# Mutating a nanobody against a DUF6916 protein

The target was a DUF6916 domain-containing protein from Pseudomonadota.

Target sequence: MLQQVHSRHFQPLLGQTGSLTLPDGSRLPVRFETLEETPRAKLPNIERMPFSVELNSLESTPFVDGLCELEVPELGKIEGVFVSRMPPMGRDPALGYFYIAFN

Starting nanobody: QWQLVESGGGLVQAGGSLRLSCTASGFTFSIRAMGWYRQTAGNEREWVALIIGGYKKLYADSVKGRFTISRDNAKNTVYLQMNSLKPEDTAVYYCTATEIDANGNGKRYWGQGTPVTVSS

Folding the sequences together gives this model.
């Protein structure tokens, strides 16, 4: 399933709000901020163009890292998505900032 | 018991290089992300580099082009090759690792830190 996910599936979500389903089943409201293809990360035996998605929470959250679910256009729910928390890096420290990599 | 064992820190002249390493052991579940933060006295820890899923490499703007992160997944060991070091790279460097448990919860662990001093 995750190998079928491409950067184009996230393109309609940029600048939009959505929901990240956390490992405990709770939902975290998020905004999809950045979509970037990362050709430098491409391995010779991997056909999909690697890409990354950055998103931030719309409220305070203690969530750091975990396997989450989210909804994307065309494919619907995608599961087993590893989501990693990044530092604020000069942004509002009350919110969570997250990174997803697809290779 | 789990361990994060860091090595490779020390004193180096500006323009020089160091290679940091950190090995994760004693964890029950897989380590899905590893990386490096650094901290100077009186300041918050600053993100330096992360490697996610064993392959996706991320760098802070201040170190791009000079530092390279890599991971030996079989050994659960992360490396930070630090080239063209500057005095402003002087800090205590902390290894971090994320373990994902059976329920999908991530827990982030931190090493004790290894000091790096870059003299002009």
């Amino acid at each position: 399933m995750l190998q079928q996910v491409h950067s184009r599936h996230f393109q309609p979500l940029l600048g939009q709000t959505g929901s990240l389903t956390l490992p405990d089943g709770s939902r975290l409201p998020v905004r999809f901020e950045t979509l970037e293809e990362t050709p430098r990360a491409k391995l010779p035996n991997i056909e999909r163009m690697p890409f990354s998605v950055e998103l931030n929470s719309l409220e305070s959250t203690p969530f750091v890292d975990g396997l989450c679910e989210l909804e994307v256009p065309e494919l619907g729910k995608i599961e087993g998505v590893f989501v990693s928390r990044m530092p604020p890096m000069g942004r509002d420290p009350a919110l969570g900032y997250f990174y997803i990599a697809f290779n | 018991q789990w361990q994060l064992v860091e090595s490779g820190g020390g004193l180096v002249q500006a323009g020089g290089s160091l290679r940091l390493s950190c090995t994760a052991s004693g964890f029950t579940f897989s380590i899905r992300a590893m990386g490096w933060y650094r901290q100077t006295a009186g300041n918050e820890r600053e993100w330096v580099a992360l490697i996610i899923g064993g392959y996706k490499k991320l760098y802070a703007d201040s170190v791009k082009g000079r530092f390279t992160i890599s991971r030996d997944n079989a050994k659960n060991t992360v490396y930070l090759q630090m080239n063209s070091l500057k005095p402003e790279d002087t800090a205590v460097y902390y290894c971090t690792a994320t373990e994902i448990d059976a329920n999908g919860n991530g827990k982030r662990y931190w090493g004790q830190g290894t000091p790096v001093t870059v003299s002009s």

Residues are numbered sequentially along each chain, without an antibody scheme. All structures and changes in binding came from computation, not measurement.

In the starting model, the binder's Arg32, Ala33, Ile52, Thr98 and Ile100 gathered around target Phe82. CDR3 ran along the target strand from Asp65 to Leu67, CDR2 reached target Tyr99, Ala101 and Asn103, and framework Trp47 lay against target Pro87 and Met89.

## Lys56 to Asn, Arg108 to Tyr

With Lys56 to Asn and Arg108 to Tyr, the target was predicted to be held more weakly. Lys56 had hydrogen-bonded to target Thr38 and Tyr99, and Arg108 had formed a salt bridge with target Asp65. Losing that charge pair may have hurt, but the candidate could not be placed reliably.

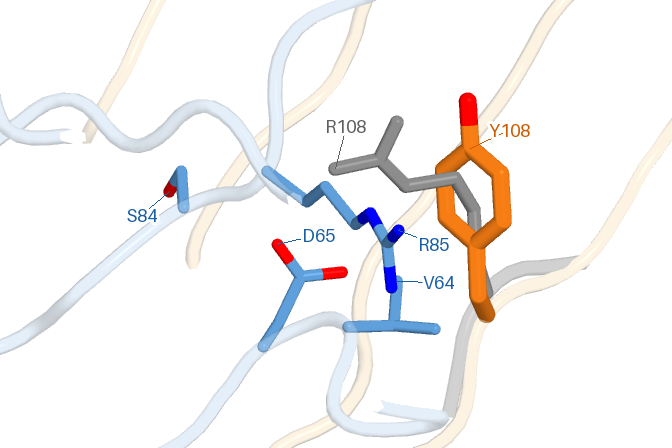
Arg108 to Tyr, overlaid on the earlier pose, with the old side chain gray, the new one orange, and target Val64, Asp65, Ser84 and Arg85 blue. Here and below, any dashes link polar atoms that lie close in one sampled model; the text counts only contacts that most of the models share.

## Ser30 to Arg, Ala102 to Gly

The binder was modified through Ser30 to Arg and Ala102 to Gly, and its predicted affinity fell. Neither original residue had a stable target contact and the new pose was uncertain, so contacts did not explain this.

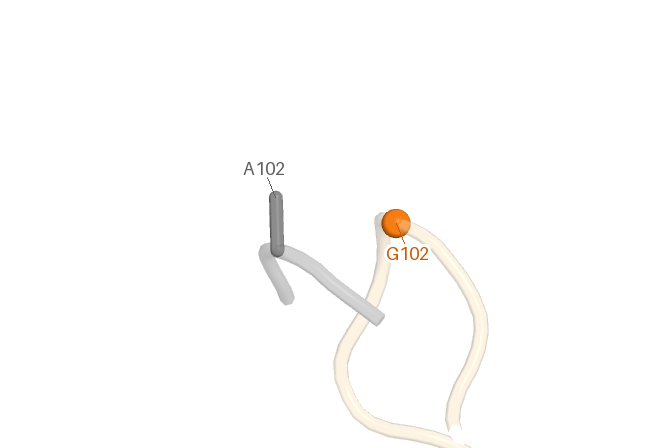
Ala102 to Gly, with no target residue close enough to draw.

## Arg32 to Ala, Leu58 to Ile

Given Arg32 to Ala and Leu58 to Ile, predicted binding dropped. Arg32 had rested on target Phe82, and Leu58 on target Tyr99. Shortening one and moving the other's branch point may have loosened that packing, though no dependable pose emerged.

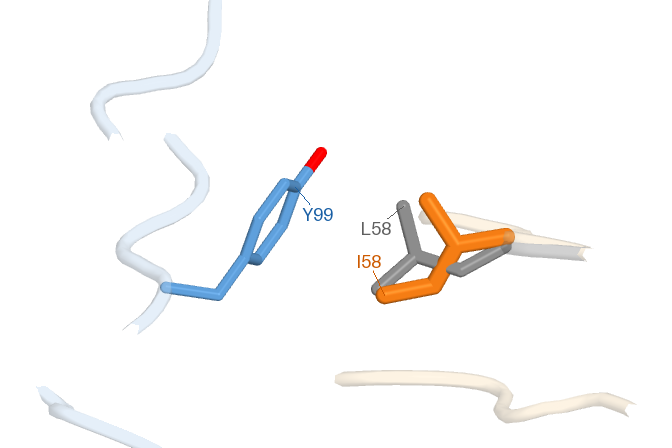
Leu58 to Ile, overlaid on the earlier pose beside target Tyr99.

## Lys56 to Phe, Ala102 to Arg

With Lys56 to Phe and Ala102 to Arg, the target was predicted to be held far more tightly. Phe56 gave up lysine's hydrogen bonds and settled among target Thr38, Ala41, Pro50, Phe51, Ser52, Tyr99, Ala101 and Asn103. Binder Arg108 traded contact with target Val64 for a hydrogen bond to target Ser84.

Arg102 found no lasting partner, so a ring filling a partly hydrophobic pocket was the likelier explanation, although neither mutation was tested alone. This candidate became the running best.

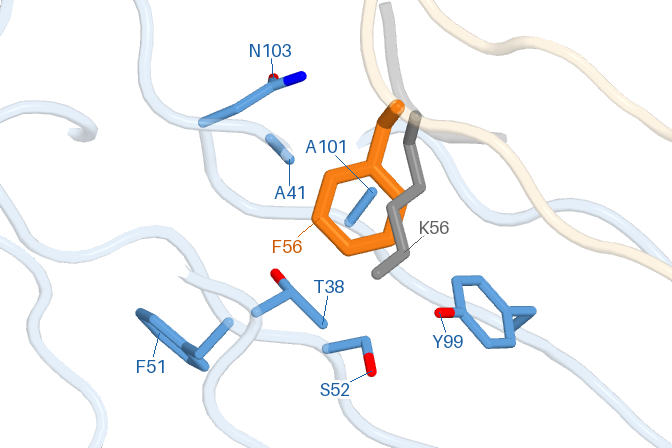
Lys56 to Phe among target Thr38, Ala41, Phe51, Tyr99 and Ala101.

## Tyr55 to Met, Arg108 to Gln

Tyr55 to Met and Arg108 to Gln modified the running best, and its computed affinity fell sharply. Tyr55 had leaned on target Leu43, while Arg108 had bonded to target Asp65, Ser84 and the Arg85 backbone. The pose was unresolved, but neutral glutamine's inability to keep the salt bridge plausibly contributed.

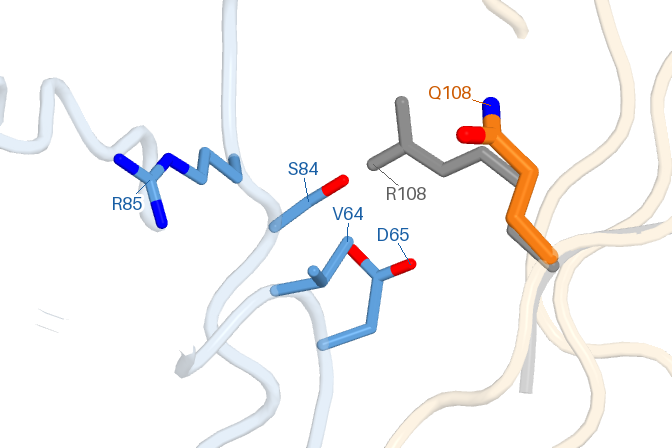
Arg108 to Gln, overlaid on the earlier pose near target Asp65, Ser84 and Arg85.

## Ile52 to Trp, Tyr55 to Arg

Modelled binding, given Ile52 to Trp and Tyr55 to Arg, dropped steeply. The original residues had touched target Phe82 and Leu43, respectively. Tryptophan may have been too bulky, or arginine too polar; without a trustworthy pose, both remained guesses.

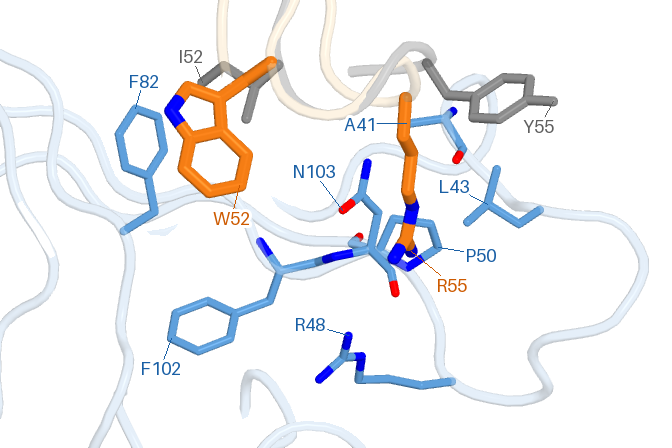
Ile52 to Trp and Tyr55 to Arg, overlaid on the earlier pose near target Leu43, Arg48, Phe82 and Asn103.

## Tyr55 to Val, Gly106 to Tyr

With Tyr55 to Val and Gly106 to Tyr, a far weaker hold on the target was expected. Gly106 had made a backbone-to-backbone hydrogen bond with target Asp65, where a large side chain might not fit. Valine may also have fallen short of target Leu43. No reliable complex was available to check either idea.

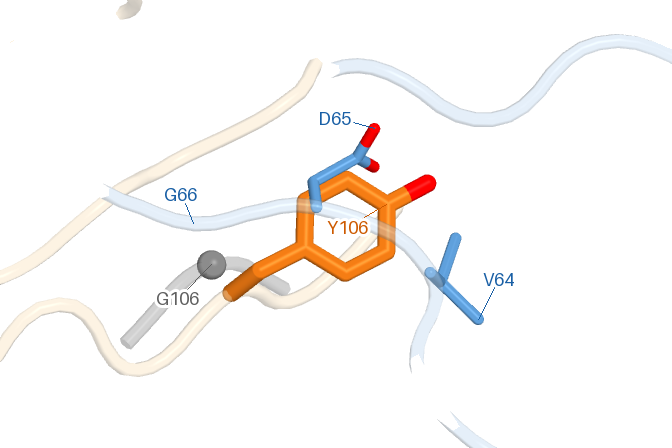
Gly106 to Tyr, overlaid on the earlier pose beside target Val64, Asp65 and Gly66.

## Tyr55 to Asn

The binder was changed through Tyr55 to Asn alone, and its predicted affinity rose. Asn55 kept the contact with target Leu43 and added hydrogen bonds to the target's Ala41 backbone and Asn103. Its short amide, able to both donate and accept, apparently suited these polar partners. The mutation joined the running best.

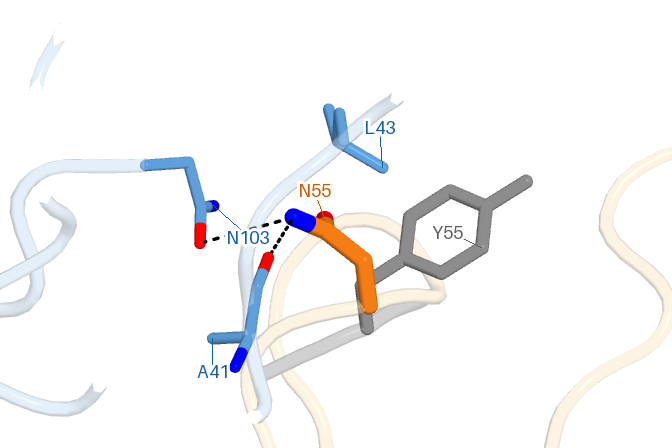
Tyr55 to Asn with target Ala41, Leu43 and Asn103.

## Ile100 to Val, Asn105 to Tyr

Given Ile100 to Val and Asn105 to Tyr, computed binding rose. Val100 left target Gly66 but stayed against Leu67 and Phe82. Asn105 had only grazed target Pro23 and Asp65, whereas Tyr105 lay against Pro23 and Asp24, perhaps benefiting from the way aromatic rings stack on proline.

Elsewhere, CDR2 gained packing with target Ala41, Met86 and Tyr99, while Arg108 lost its bond to target Ser84. Both mutations were carried forward, their separate contributions unknown.

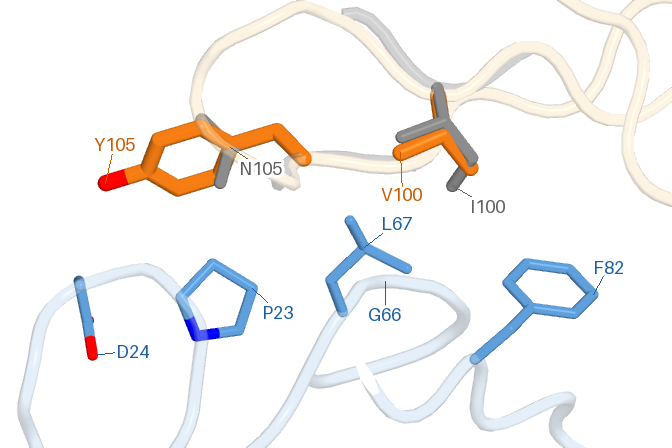
Ile100 to Val and Asn105 to Tyr with target Pro23, Asp24, Gly66, Leu67 and Phe82.

## Arg32 to Ala, Leu58 to Phe

With Arg32 to Ala and Leu58 to Phe, the target was predicted to be held far more weakly. Ala32 still reached target Phe82. Phe58 kept target Tyr99 but exchanged Met86 for Ser52, and the binder's Ile52, Asn55 and Phe56 each lost some packing, suggesting that the larger ring displaced CDR2.

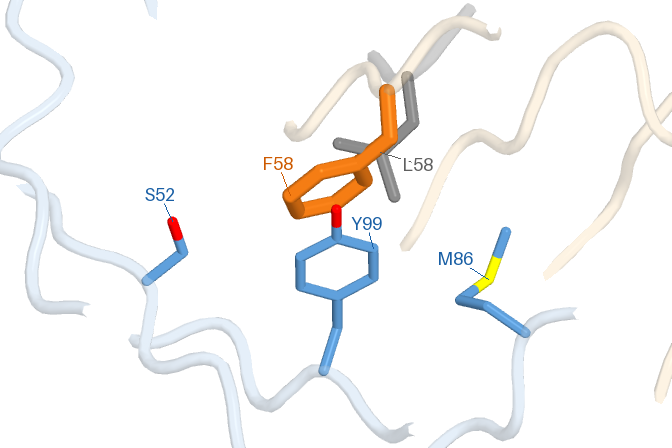
Leu58 to Phe with target Ser52, Met86 and Tyr99.

## Arg32 to Ala, Gly54 to Pro

Arg32 to Ala and Gly54 to Pro were introduced, and modelled affinity fell. Ala32 retained target Phe82, and Pro54 merely brushed target Leu43. Binder Asn55 lost its packing on target Ala41 and its bond to Asn103, and binder Leu50 left target Met86. Proline's restricted backbone may have distorted the loop.

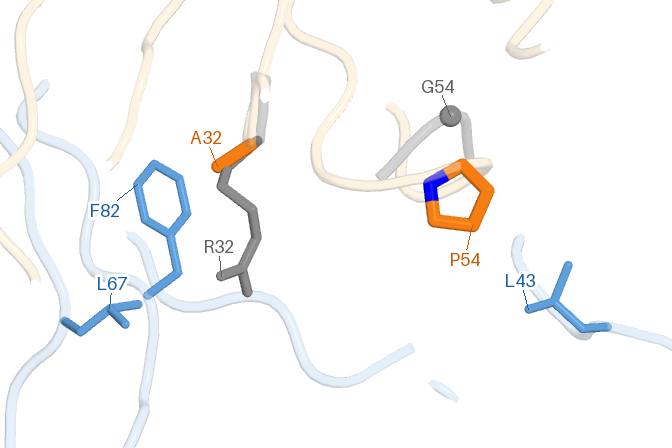
Arg32 to Ala and Gly54 to Pro with target Leu43, Leu67 and Phe82.

## Phe29 to Tyr, Arg32 to Ala

Predicted binding, given Phe29 to Tyr and Arg32 to Ala, dropped. Neither ring at position 29 engaged the target consistently, and Ala32 still met target Phe82, so the contacts offered no clear cause.

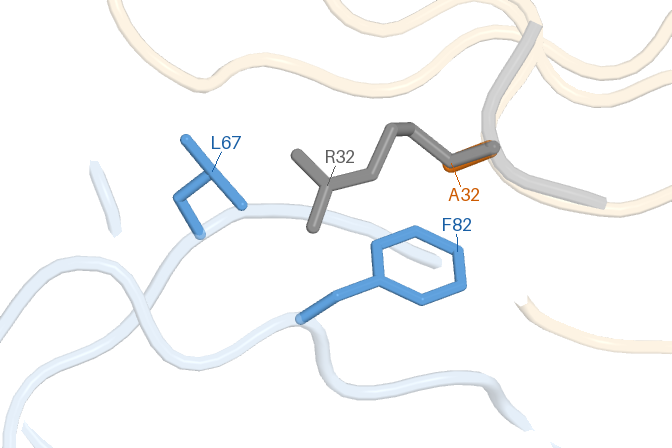
Arg32 to Ala beside target Leu67 and Phe82.

## Arg32 to Phe, Gly104 to Pro

With Arg32 to Phe and Gly104 to Pro, a much looser hold was predicted. Arg32 had touched target Phe82, and Gly104 had hydrogen-bonded to target Leu67, backbone to backbone. Proline, rigid and lacking an amide hydrogen, could have disrupted that pairing, though the new pose was uncertain.

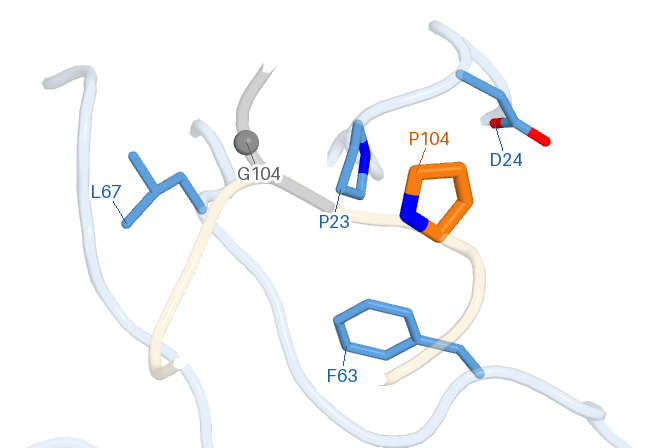
Gly104 to Pro, overlaid on the earlier pose near target Pro23, Asp24, Phe63 and Leu67.

## Ile52 to Asn, Tyr105 to Arg

The binder was altered through Ile52 to Asn and Tyr105 to Arg, and its computed affinity fell sharply. Asn52 kept target Phe82 but lost Tyr99 and Ala101, while Arg105 only skimmed target Pro23, Asp24 and Asp65. Other CDR2 contacts also disappeared, including the Asn55 bond to target Asn103. The polar replacements seemingly surrendered packing for little in return.

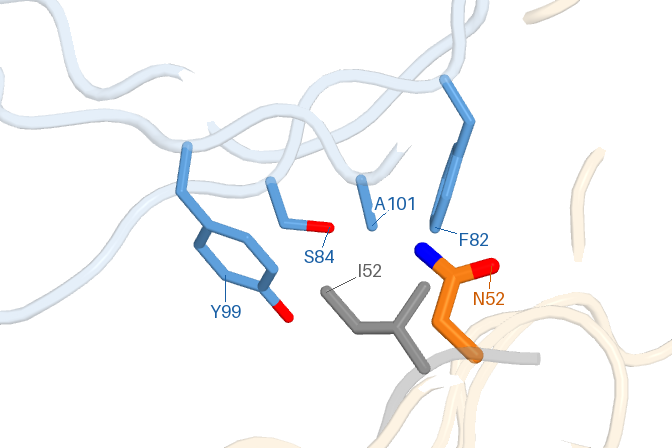
Ile52 to Asn with target Phe82, Ser84, Tyr99 and Ala101.

## Gly53 to Tyr, Leu58 to Ala

Given Gly53 to Tyr and Leu58 to Ala, modelled binding dropped. Where glycine had hardly reached target Asn103, Tyr53 packed against Phe82, Ala101 and Asn103, and binder Arg108 regained its bond to target Ser84. However, Ala58 lost target Met86 and Tyr99, and Phe56 lost target Thr38, which may have outweighed those gains.

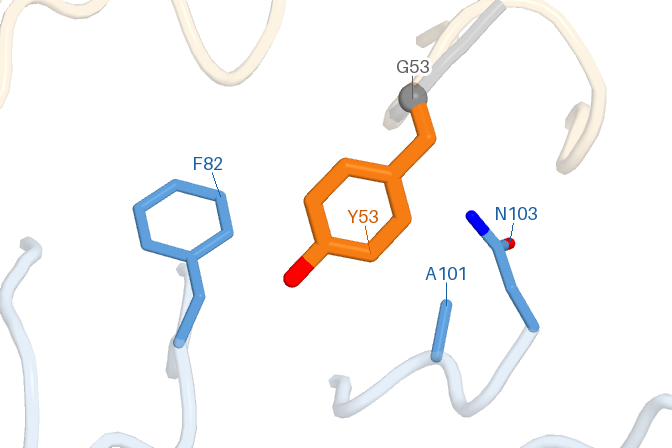
Gly53 to Tyr with target Phe82, Ala101 and Asn103.

## Thr98 to Tyr, Gly106 to His

With Thr98 to Tyr and Gly106 to His, the target was expected to be held far more weakly. Thr98 had sat against target Asp65 and Phe82, with Gly106 bonded to the Asp65 backbone. The added rings may have crowded this close approach, but no convincing pose was found.

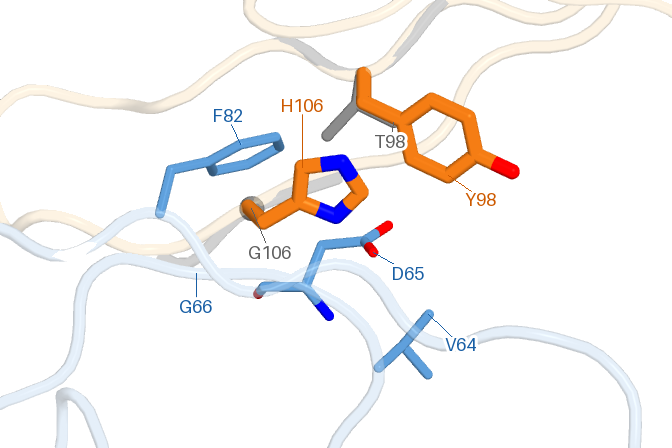
Thr98 to Tyr and Gly106 to His, overlaid on the earlier pose near target Val64, Asp65, Gly66 and Phe82.

## The resulting design

The best design overall carried Tyr55 to Asn, Lys56 to Phe, Ile100 to Val, Ala102 to Arg and Asn105 to Tyr. It was predicted to bind far better than the start, with a confidently modelled interface.

Final sequence: QWQLVESGGGLVQAGGSLRLSCTASGFTFSIRAMGWYRQTAGNEREWVALIIGGNFKLYADSVKGRFTISRDNAKNTVYLQMNSLKPEDTAVYYCTATEVDRNGYGKRYWGQGTPVTVSS

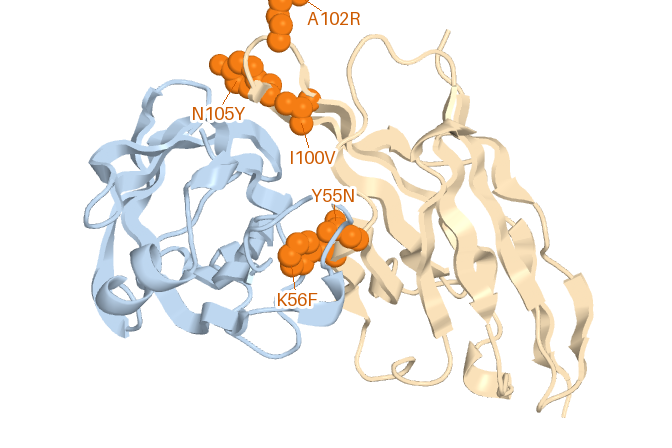
The final complex, with the target pale blue, the binder pale orange and the mutated side chains as orange spheres.

## What this target wants from a binder

In the binder's CDR2, the predictions favored an aromatic ring at 56, a short hydrogen-bonding amide at 55, and medium aliphatic side chains at 52 and 58 over target Tyr99. Binder Arg32, Ala33, Thr98 and Val100 surrounded target Phe82, while Trp47 covered the target's Met86 loop. In CDR3, they favored glycines at 104 and 106 for backbone pairing, tyrosine at 105 against target Pro23, and arginine at 108 opposite target Asp65.

The changes to avoid were neutralizing Arg108, replacing Arg32 or Leu58, making 52 bulky or polar, putting proline at 54 or 104, and adding rings at 98 or 106. Each was tried only alongside another mutation, so these individual warnings remain inferences.